Q: The target is a thioredoxin-dependent peroxiredoxin from Spirochaetota.

Target sequence: MLSLGSSAPSVPVTDDQDNTVTLQDYSGRNVVVYAYPKDDTPGCTAEACSFRDQSSAIAQAGAIVLGVSPDTPASHRKFKEKYNLNFTLLSDPEHRLLEALGAWGEKTSYGKTSIGVLRSTFIFNPQGILIKSWPKVSPQSHGEEIATFLQEA

Starting minibinder: SIKVTKIYEFQGEELTITFERREDIENEYAGGVKVTEIKDKNGNEIDILDDLPFPEEDFHKFMKKIMKEVKKEIEEYLNQ

A model of the two together, with the target as the first chain:
Amino acid sequence: MLSLGSSAPSVPVTDDQDNTVTLQDYSGRNVVVYAYPKDDTPGCTAEACSFRDQSSAIAQAGAIVLGVSPDTPASHRKFKEKYNLNFTLLSDPEHRLLEALGAWGEKTSYGKTSIGVLRSTFIFNPQGILIKSWPKVSPQSHGEEIATFLQEA
Amino acid sequence: SIKVTKIYEFQGEELTITFERREDIENEYAGGVKVTEIKDKNGNEIDILDDLPFPEEDFHKFMKKIMKEVKKEIEEYLNQ
């Protein structure tokens, strides 16, 4: 997991409108980056909807939300349209940004093992410095958790 | 290996869970039983690694309990 005080990784990814971007392109405000495994699954949808539902509170706190998954930009556009999501989703199909964040690794539950996205969240300040991270995220009300943190920070 | 499939009710959902006793670890203490498959009432796999649709703490307590029971059942079967 990326250490507090680190600079945002300079890994180019594709946004949901097919533009090449880096996290530095969003400098100048607090940036919430959340990593999730896959578009349009029940848990990932709950997480995205929780951020959508808190979008006004997060924006009032001076922050923006970026989601990151290995899904394609086309998949992200479909996911956004289906659930009326109002923030940017970043496509990282080679997991390079996810690896740089430390959000890619081995998972095991009850003897089942796989390698993939570690559901996590990172907040970078306006200078692109990591100020808070959640190395393990429960998706159901995570948007509210983030909005609360931003209001109290 | 020994496979056991059982049906449970958890938080209003019917779960069909398949357990397997691993043969590469001889003693049961070293993790002899694992979950290989969990399906809902419609036969769809529940993704316990990436997309668990239940509160994690509640599900963990439930799984710990039933894995203990299944482990004991397999041991009794092997010792008959």
């Amino acid at each position: 997991m990326l250490s507090l005080g680190s600079s945002a990784p300079s890994v180019p990814v594709t946004d949901d409108q097919d533009n090449t971007v880096t996290l530095q392109d969003y400098s100048g405000r607090n940036v919430v980056v959340y990593a999730y495994p896959k578009d349009d699954t029940p848990g990932c949808t709950a997480e995205a909807c929780s951020f959508r539902d808190q979008s006004s509170a997060i924006a009032q706190a001076g922050a923006i939300v970026l989601g990151v998954s290995p899904d394609t930009p086309a998949s992200h556009r479909k996911f956004k349209e289906k659930y009326n999501l109002n923030f940017t989703l970043l496509s990282d199909p080679e997991h390079r940004l996810l690896e740089a964040l430390g959000a890619w690794g081995e998972k095991t539950s009850y003897g089942k093992t796989s390698i993939g996205v570690l559901r996590s969240t990172f907040i970078f300040n306006p200078q692109g410095i990591l100020i808070k991270s959640w190395p393990k995220v429960s998706p159901q009300s995570h948007g509210e958790e983030i909005a609360t943190f931003l209001q109290e920070a | 290996s020994i496979k056991v499939t059982k049906i449970y009710e958890f938080q209003g959902e019917e779960l069909t869970i398949t357990f397997e006793r691993r043969e590469d670890i001889e003693n049961e203490y070293a993790g002899g039983v694992k979950v290989t498959e969990i399906k809902d009432k419609n036969g769809n796999e529940i993704d316990i690694l990436d997309d668990l649709p239940f509160p994690e703490e509640d599900f963990h307590k439930f799984m710990k309990k039933i894995m203990k029971e299944v482990k004991k059942e397999i041991e009794e079967y092997l010792n008959q």

A: All structures and binding effects here are computed predictions, not laboratory measurements.

Q: Is the binder's D50->F variant expected to keep, gain or lose binding?

A: It is likely to gain a great deal. The starting design has no reliable pose, whereas F50, in a binder loop, settles against the target's K107, S114, I115, G116 and L118. This largely nonpolar patch probably suits an aromatic ring better than a charge. The variant becomes the working design.

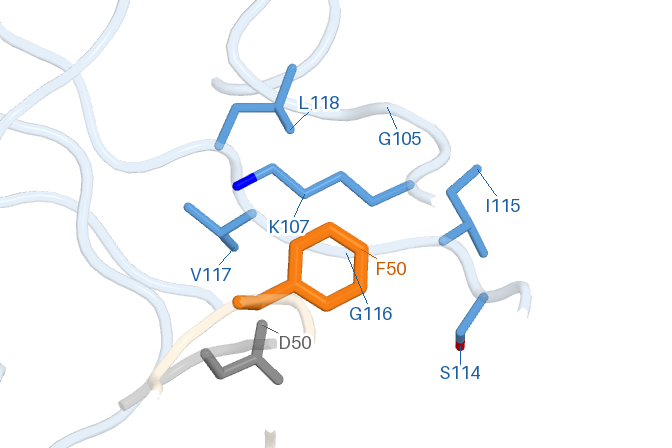
D50->F beside the target's K107, S114, I115, G116 and L118, with the old side chain gray, the new one orange and target residues blue. These views use one predicted model apiece and draw its polar contacts as dashes; some don't hold up in repeat predictions, and the text doesn't count them.

Q: Would K34->I + T36->E + L49->W strengthen the binder's grip?

A: Yes, predicted binding strengthens. On a binder strand, I34 touches the target's G111 as lysine did, while E36 keeps a backbone hydrogen bond to the target's K112 and adds a salt bridge. In the loop, W49 retains most of leucine's contacts and gains a hydrogen bond to that lysine's backbone. This trial cannot divide the credit, and all three substitutions carry forward.

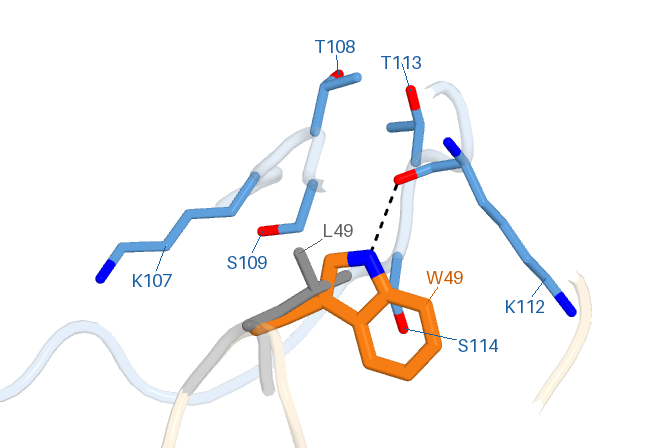
L49->W with the target's K107, T108, S109, K112, T113 and S114.

Q: If we introduce F59->L, should we expect improvement?

A: No, expect a steep decline. F59, on the binder's first helix, rests against the target's Y110, and with leucine no dependable pose emerges. A smaller, branched side chain may be a poor replacement for contact between two rings.

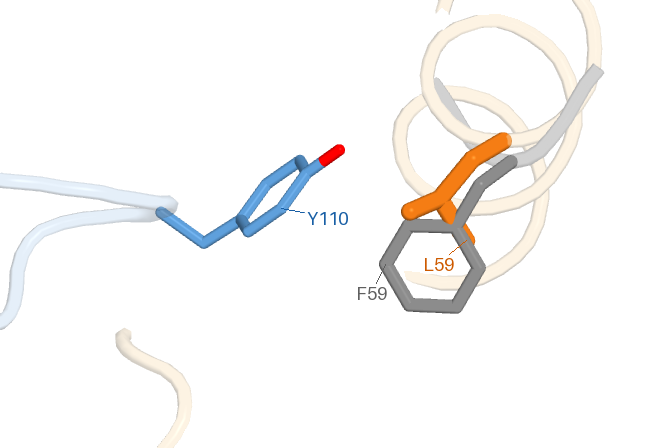
F59->L overlaid on the earlier pose, with the target's Y110.

Q: Does I48->M reduce the binder's affinity?

A: No, predicted affinity increases. Isoleucine at this loop position touches the target's S109 and Y110. Methionine keeps both, reaches K112 and adds a backbone hydrogen bond to S109, perhaps because its flexible, unbranched chain lets the loop sit closer. M48 joins the working design.

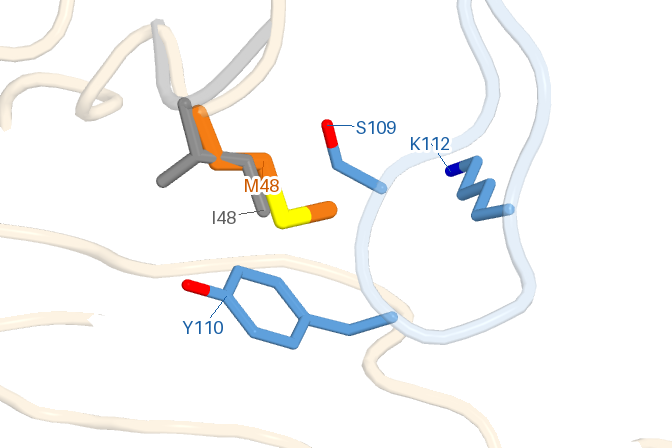
I48->M with the target's S109, Y110 and K112.

Q: Weaker or stronger: the binder with F50->P + D51->N + F59->M?

A: Much weaker in the prediction, with no reliable pose. Two aromatic rings go, along with the charge of the binder's D51, a loop residue that touches the target's P37, hydrogen-bonds to T41 and forms a salt bridge with R119. Any of these losses could contribute.

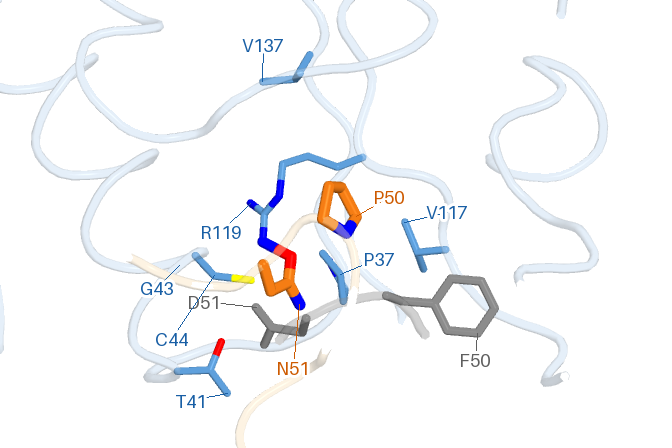
D51->N + F50->P near the target's P37, T41, V117 and R119.

Q: Is W49->L expected to keep, gain or lose binding?

A: It is likely to lose heavily. Leucine touches the same target residues but cannot donate the hydrogen bond to the K112 backbone. The binder also loses E36's salt bridge, M48's backbone hydrogen bond and Y29's contact with the target's Y110, suggesting that tryptophan steadies the surrounding interface.

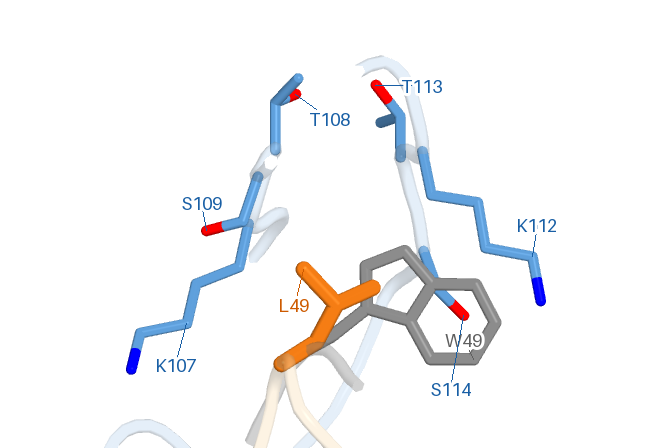
W49->L with the target's K107, T108, S109, K112, T113 and S114.

Q: Would Y29->R strengthen the grip?

A: No, the modelled grip weakens sharply, and the pose becomes uncertain. Y29 lies in a binder loop against the target's Y110 and G111. Arginine brings a positive charge toward a stretch bearing the target's K107 and K112, which may be unfavorable.

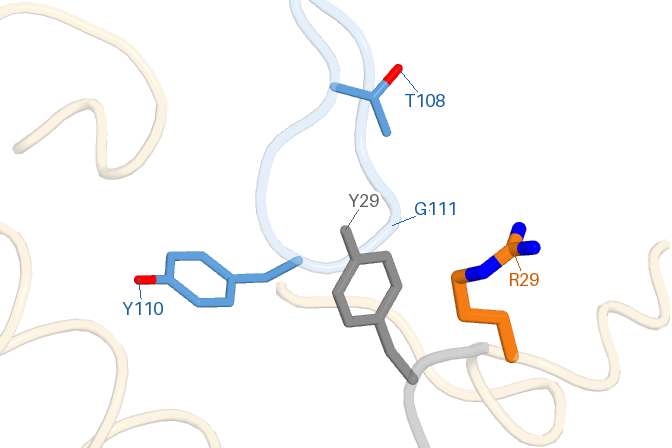
Y29->R overlaid on the earlier pose, with the target's T108, Y110 and G111.

Q: Should we expect M48->L to improve the binder?

A: No, expect a large decline. Leucine keeps the backbone hydrogen bond to the target's S109 but loses methionine's packing against S109, Y110 and K112. The binder's Y29 also leaves Y110, although F50 gains contact with the target's P37. Shape seems to matter here beyond hydrophobicity.

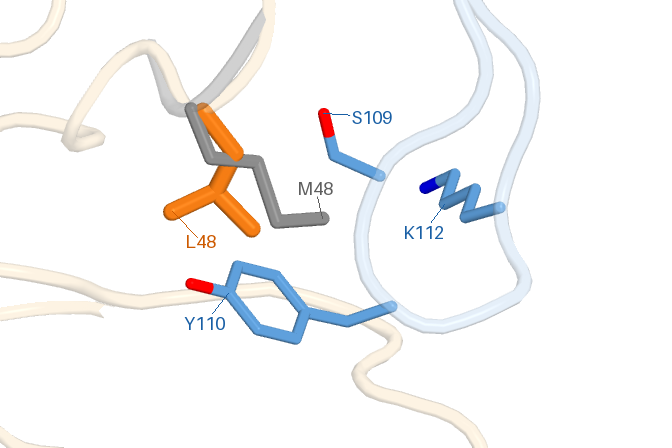
M48->L with the target's S109, Y110 and K112.

Q: Does P53->D reduce affinity?

A: Yes, computed affinity falls a long way, and no convincing pose remains. The binder's P53 only grazes the target's P42, so contacts explain little. Proline's rigidity may help shape the binding loop.

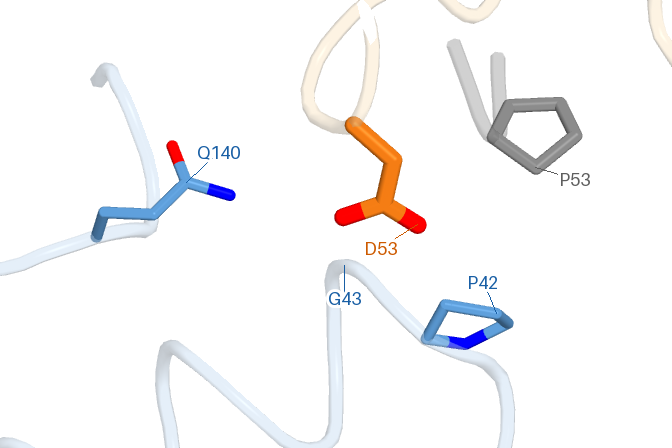
P53->D overlaid on the earlier pose, with the target's P42, G43 and Q140.

Q: Weaker or stronger with F59->M alone?

A: Far weaker, as modelled, with no settled pose. Like leucine, methionine is hydrophobic but offers no ring to the target's Y110, which supports an aromatic preference here.

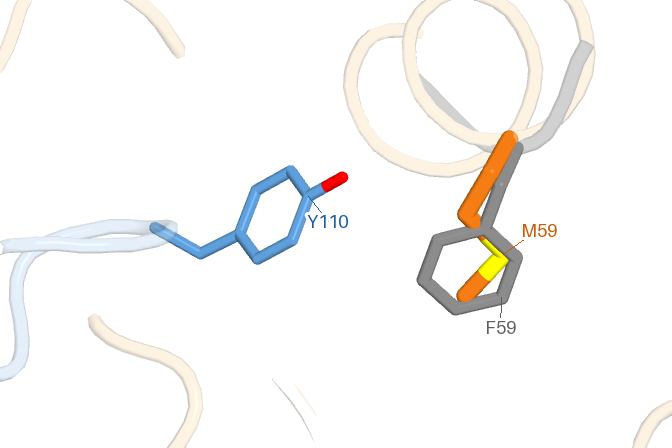
F59->M overlaid on the earlier pose, with the target's Y110.

Q: Is F50->D + P55->G + D58->E expected to keep, gain or lose binding?

A: A large loss is likely. The binder adopts another pose, where D50 forms a salt bridge with the target's R119 in place of phenylalanine's broad packing. Binder positions 55, in the loop, and 58, in the helix, make no lasting target contact before or after. The missing ring is the natural suspect, though glycine could also loosen the loop.

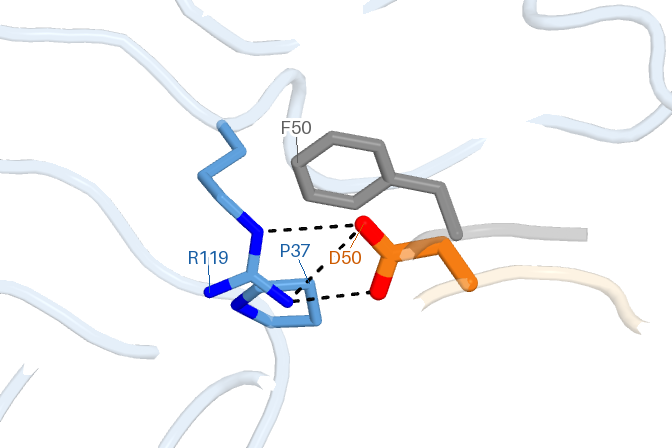
F50->D with the target's P37 and R119, the old binder overlaid on the new pose.

Q: Would E36->D + F50->L + F59->N strengthen the grip?

A: No, predicted binding is much weaker, and the pose changes. The shorter D36 loses hold of the target's K112, L50 trades phenylalanine's patch for the target's P37, and N59 meets the target's P42 instead of Y110. Their separate effects cannot be told apart.

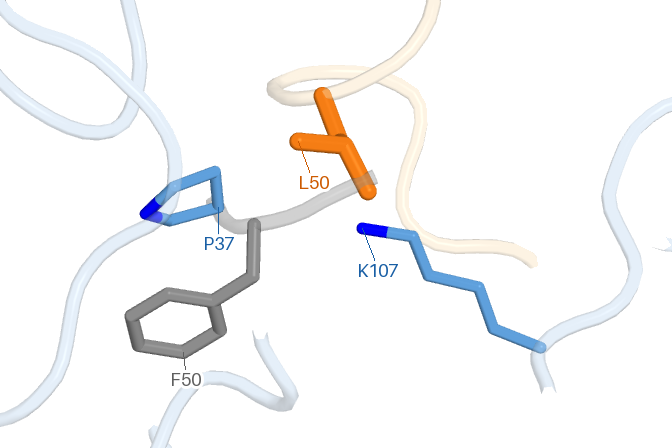
F50->L with the target's P37 and K107, the old binder overlaid on the new pose.

Q: If we introduce E36->A, should we expect improvement?

A: No, expect a severe decline, with no trustworthy pose. Alanine still has a backbone for hydrogen bonding but cannot form a salt bridge with the target's K112, so glutamate's charged side chain appears important.

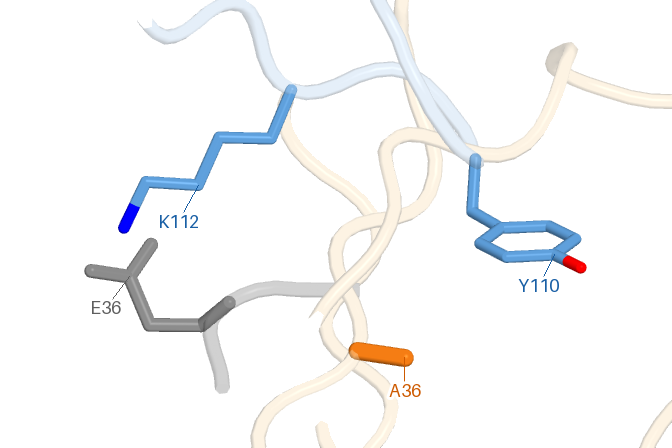
E36->A overlaid on the earlier pose, with the target's Y110 and K112.

Q: Does Y29->D reduce affinity?

A: No, predicted affinity is about steady, and the working design keeps Y29. Aspartate gives up the contacts with the target's Y110 and G111, so these seem dispensable. Arginine's result therefore probably reflects its own charge or length more than the missing ring.

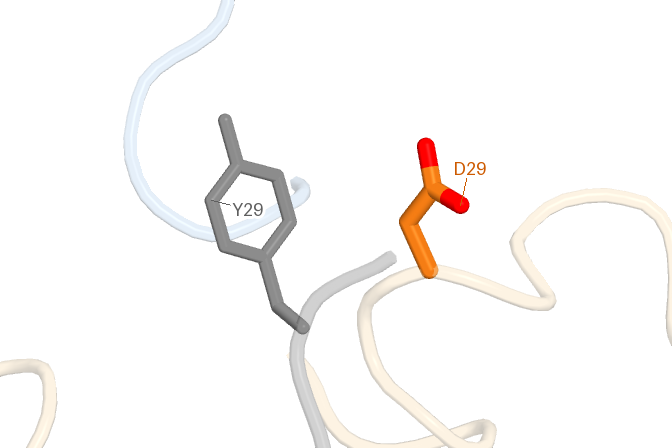
Y29->D, with the old binder overlaid on the new pose and no target residue near enough to draw.

Q: Weaker or stronger with F50->G + P53->R + H60->Q?

A: Predicted to be far weaker, without a reliable pose. Glycine removes the ring at binder position 50, and arginine replaces the loop's rigid P53. The helix residue H60 only brushes the target's Y110. The first two are plausible causes, but none is isolated.

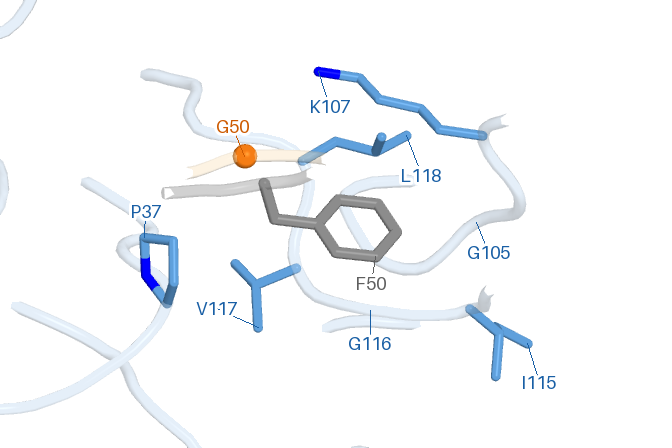
F50->G overlaid on the earlier pose, with the target's K107, I115, G116 and L118.

Q: Is H60->W expected to keep, gain or lose binding?

A: It is likely to lose substantially, and no clear pose is found. Histidine's faint contact with the target's Y110 hardly explains this; tryptophan may be too bulky here.

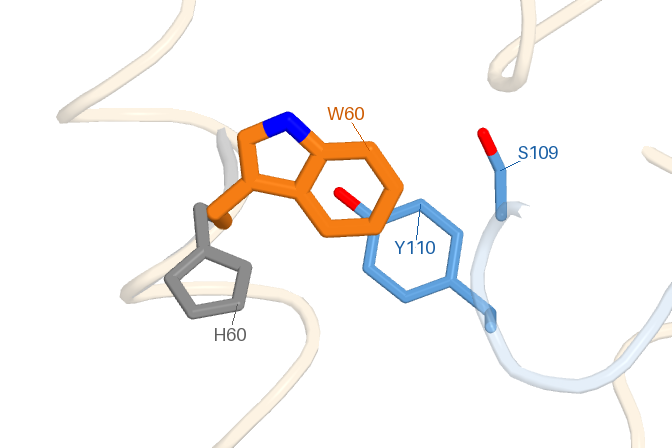
H60->W overlaid on the earlier pose, with the target's S109 and Y110.

Q: Which design comes out best overall?

A: The working design with K34->I + T36->E + I48->M + L49->W + D50->F. It has a confidently modelled interface and is predicted to bind far better than the start.

Final sequence: SIKVTKIYEFQGEELTITFERREDIENEYAGGVIVEEIKDKNGNEIDMWFDLPFPEEDFHKFMKKIMKEVKKEIEEYLNQ

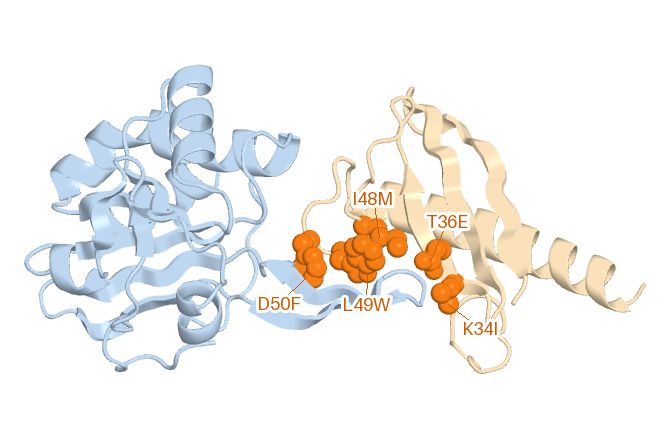
The final complex, with the target pale blue, the binder pale orange and side chains that differ from the start as orange spheres.

Q: What does this target want from a binder?

A: The predictions favor a close fit along the target's K107 to L118. The binder's loop supplies flexible M48 against S109, Y110 and K112, W49 for packing and a hydrogen bond to the K112 backbone, and aromatic F50 on the patch around I115 and L118. Beside them, the binder's acidic D51 pairs with the target's R119, though its contribution is not tested alone.

The binder's strand offers acidic E36 to the target's K112 and a backbone hydrogen bond from V35 to the target's Y110. That tyrosine also meets the binder's F59, M63 and M67, with a ring favored at 59.

In the binder, the predictions argue against leucine at 48 or 49, removing the rings at 50 or 59, alanine at 36, arginine at 29, aspartate at 53 and tryptophan at 60.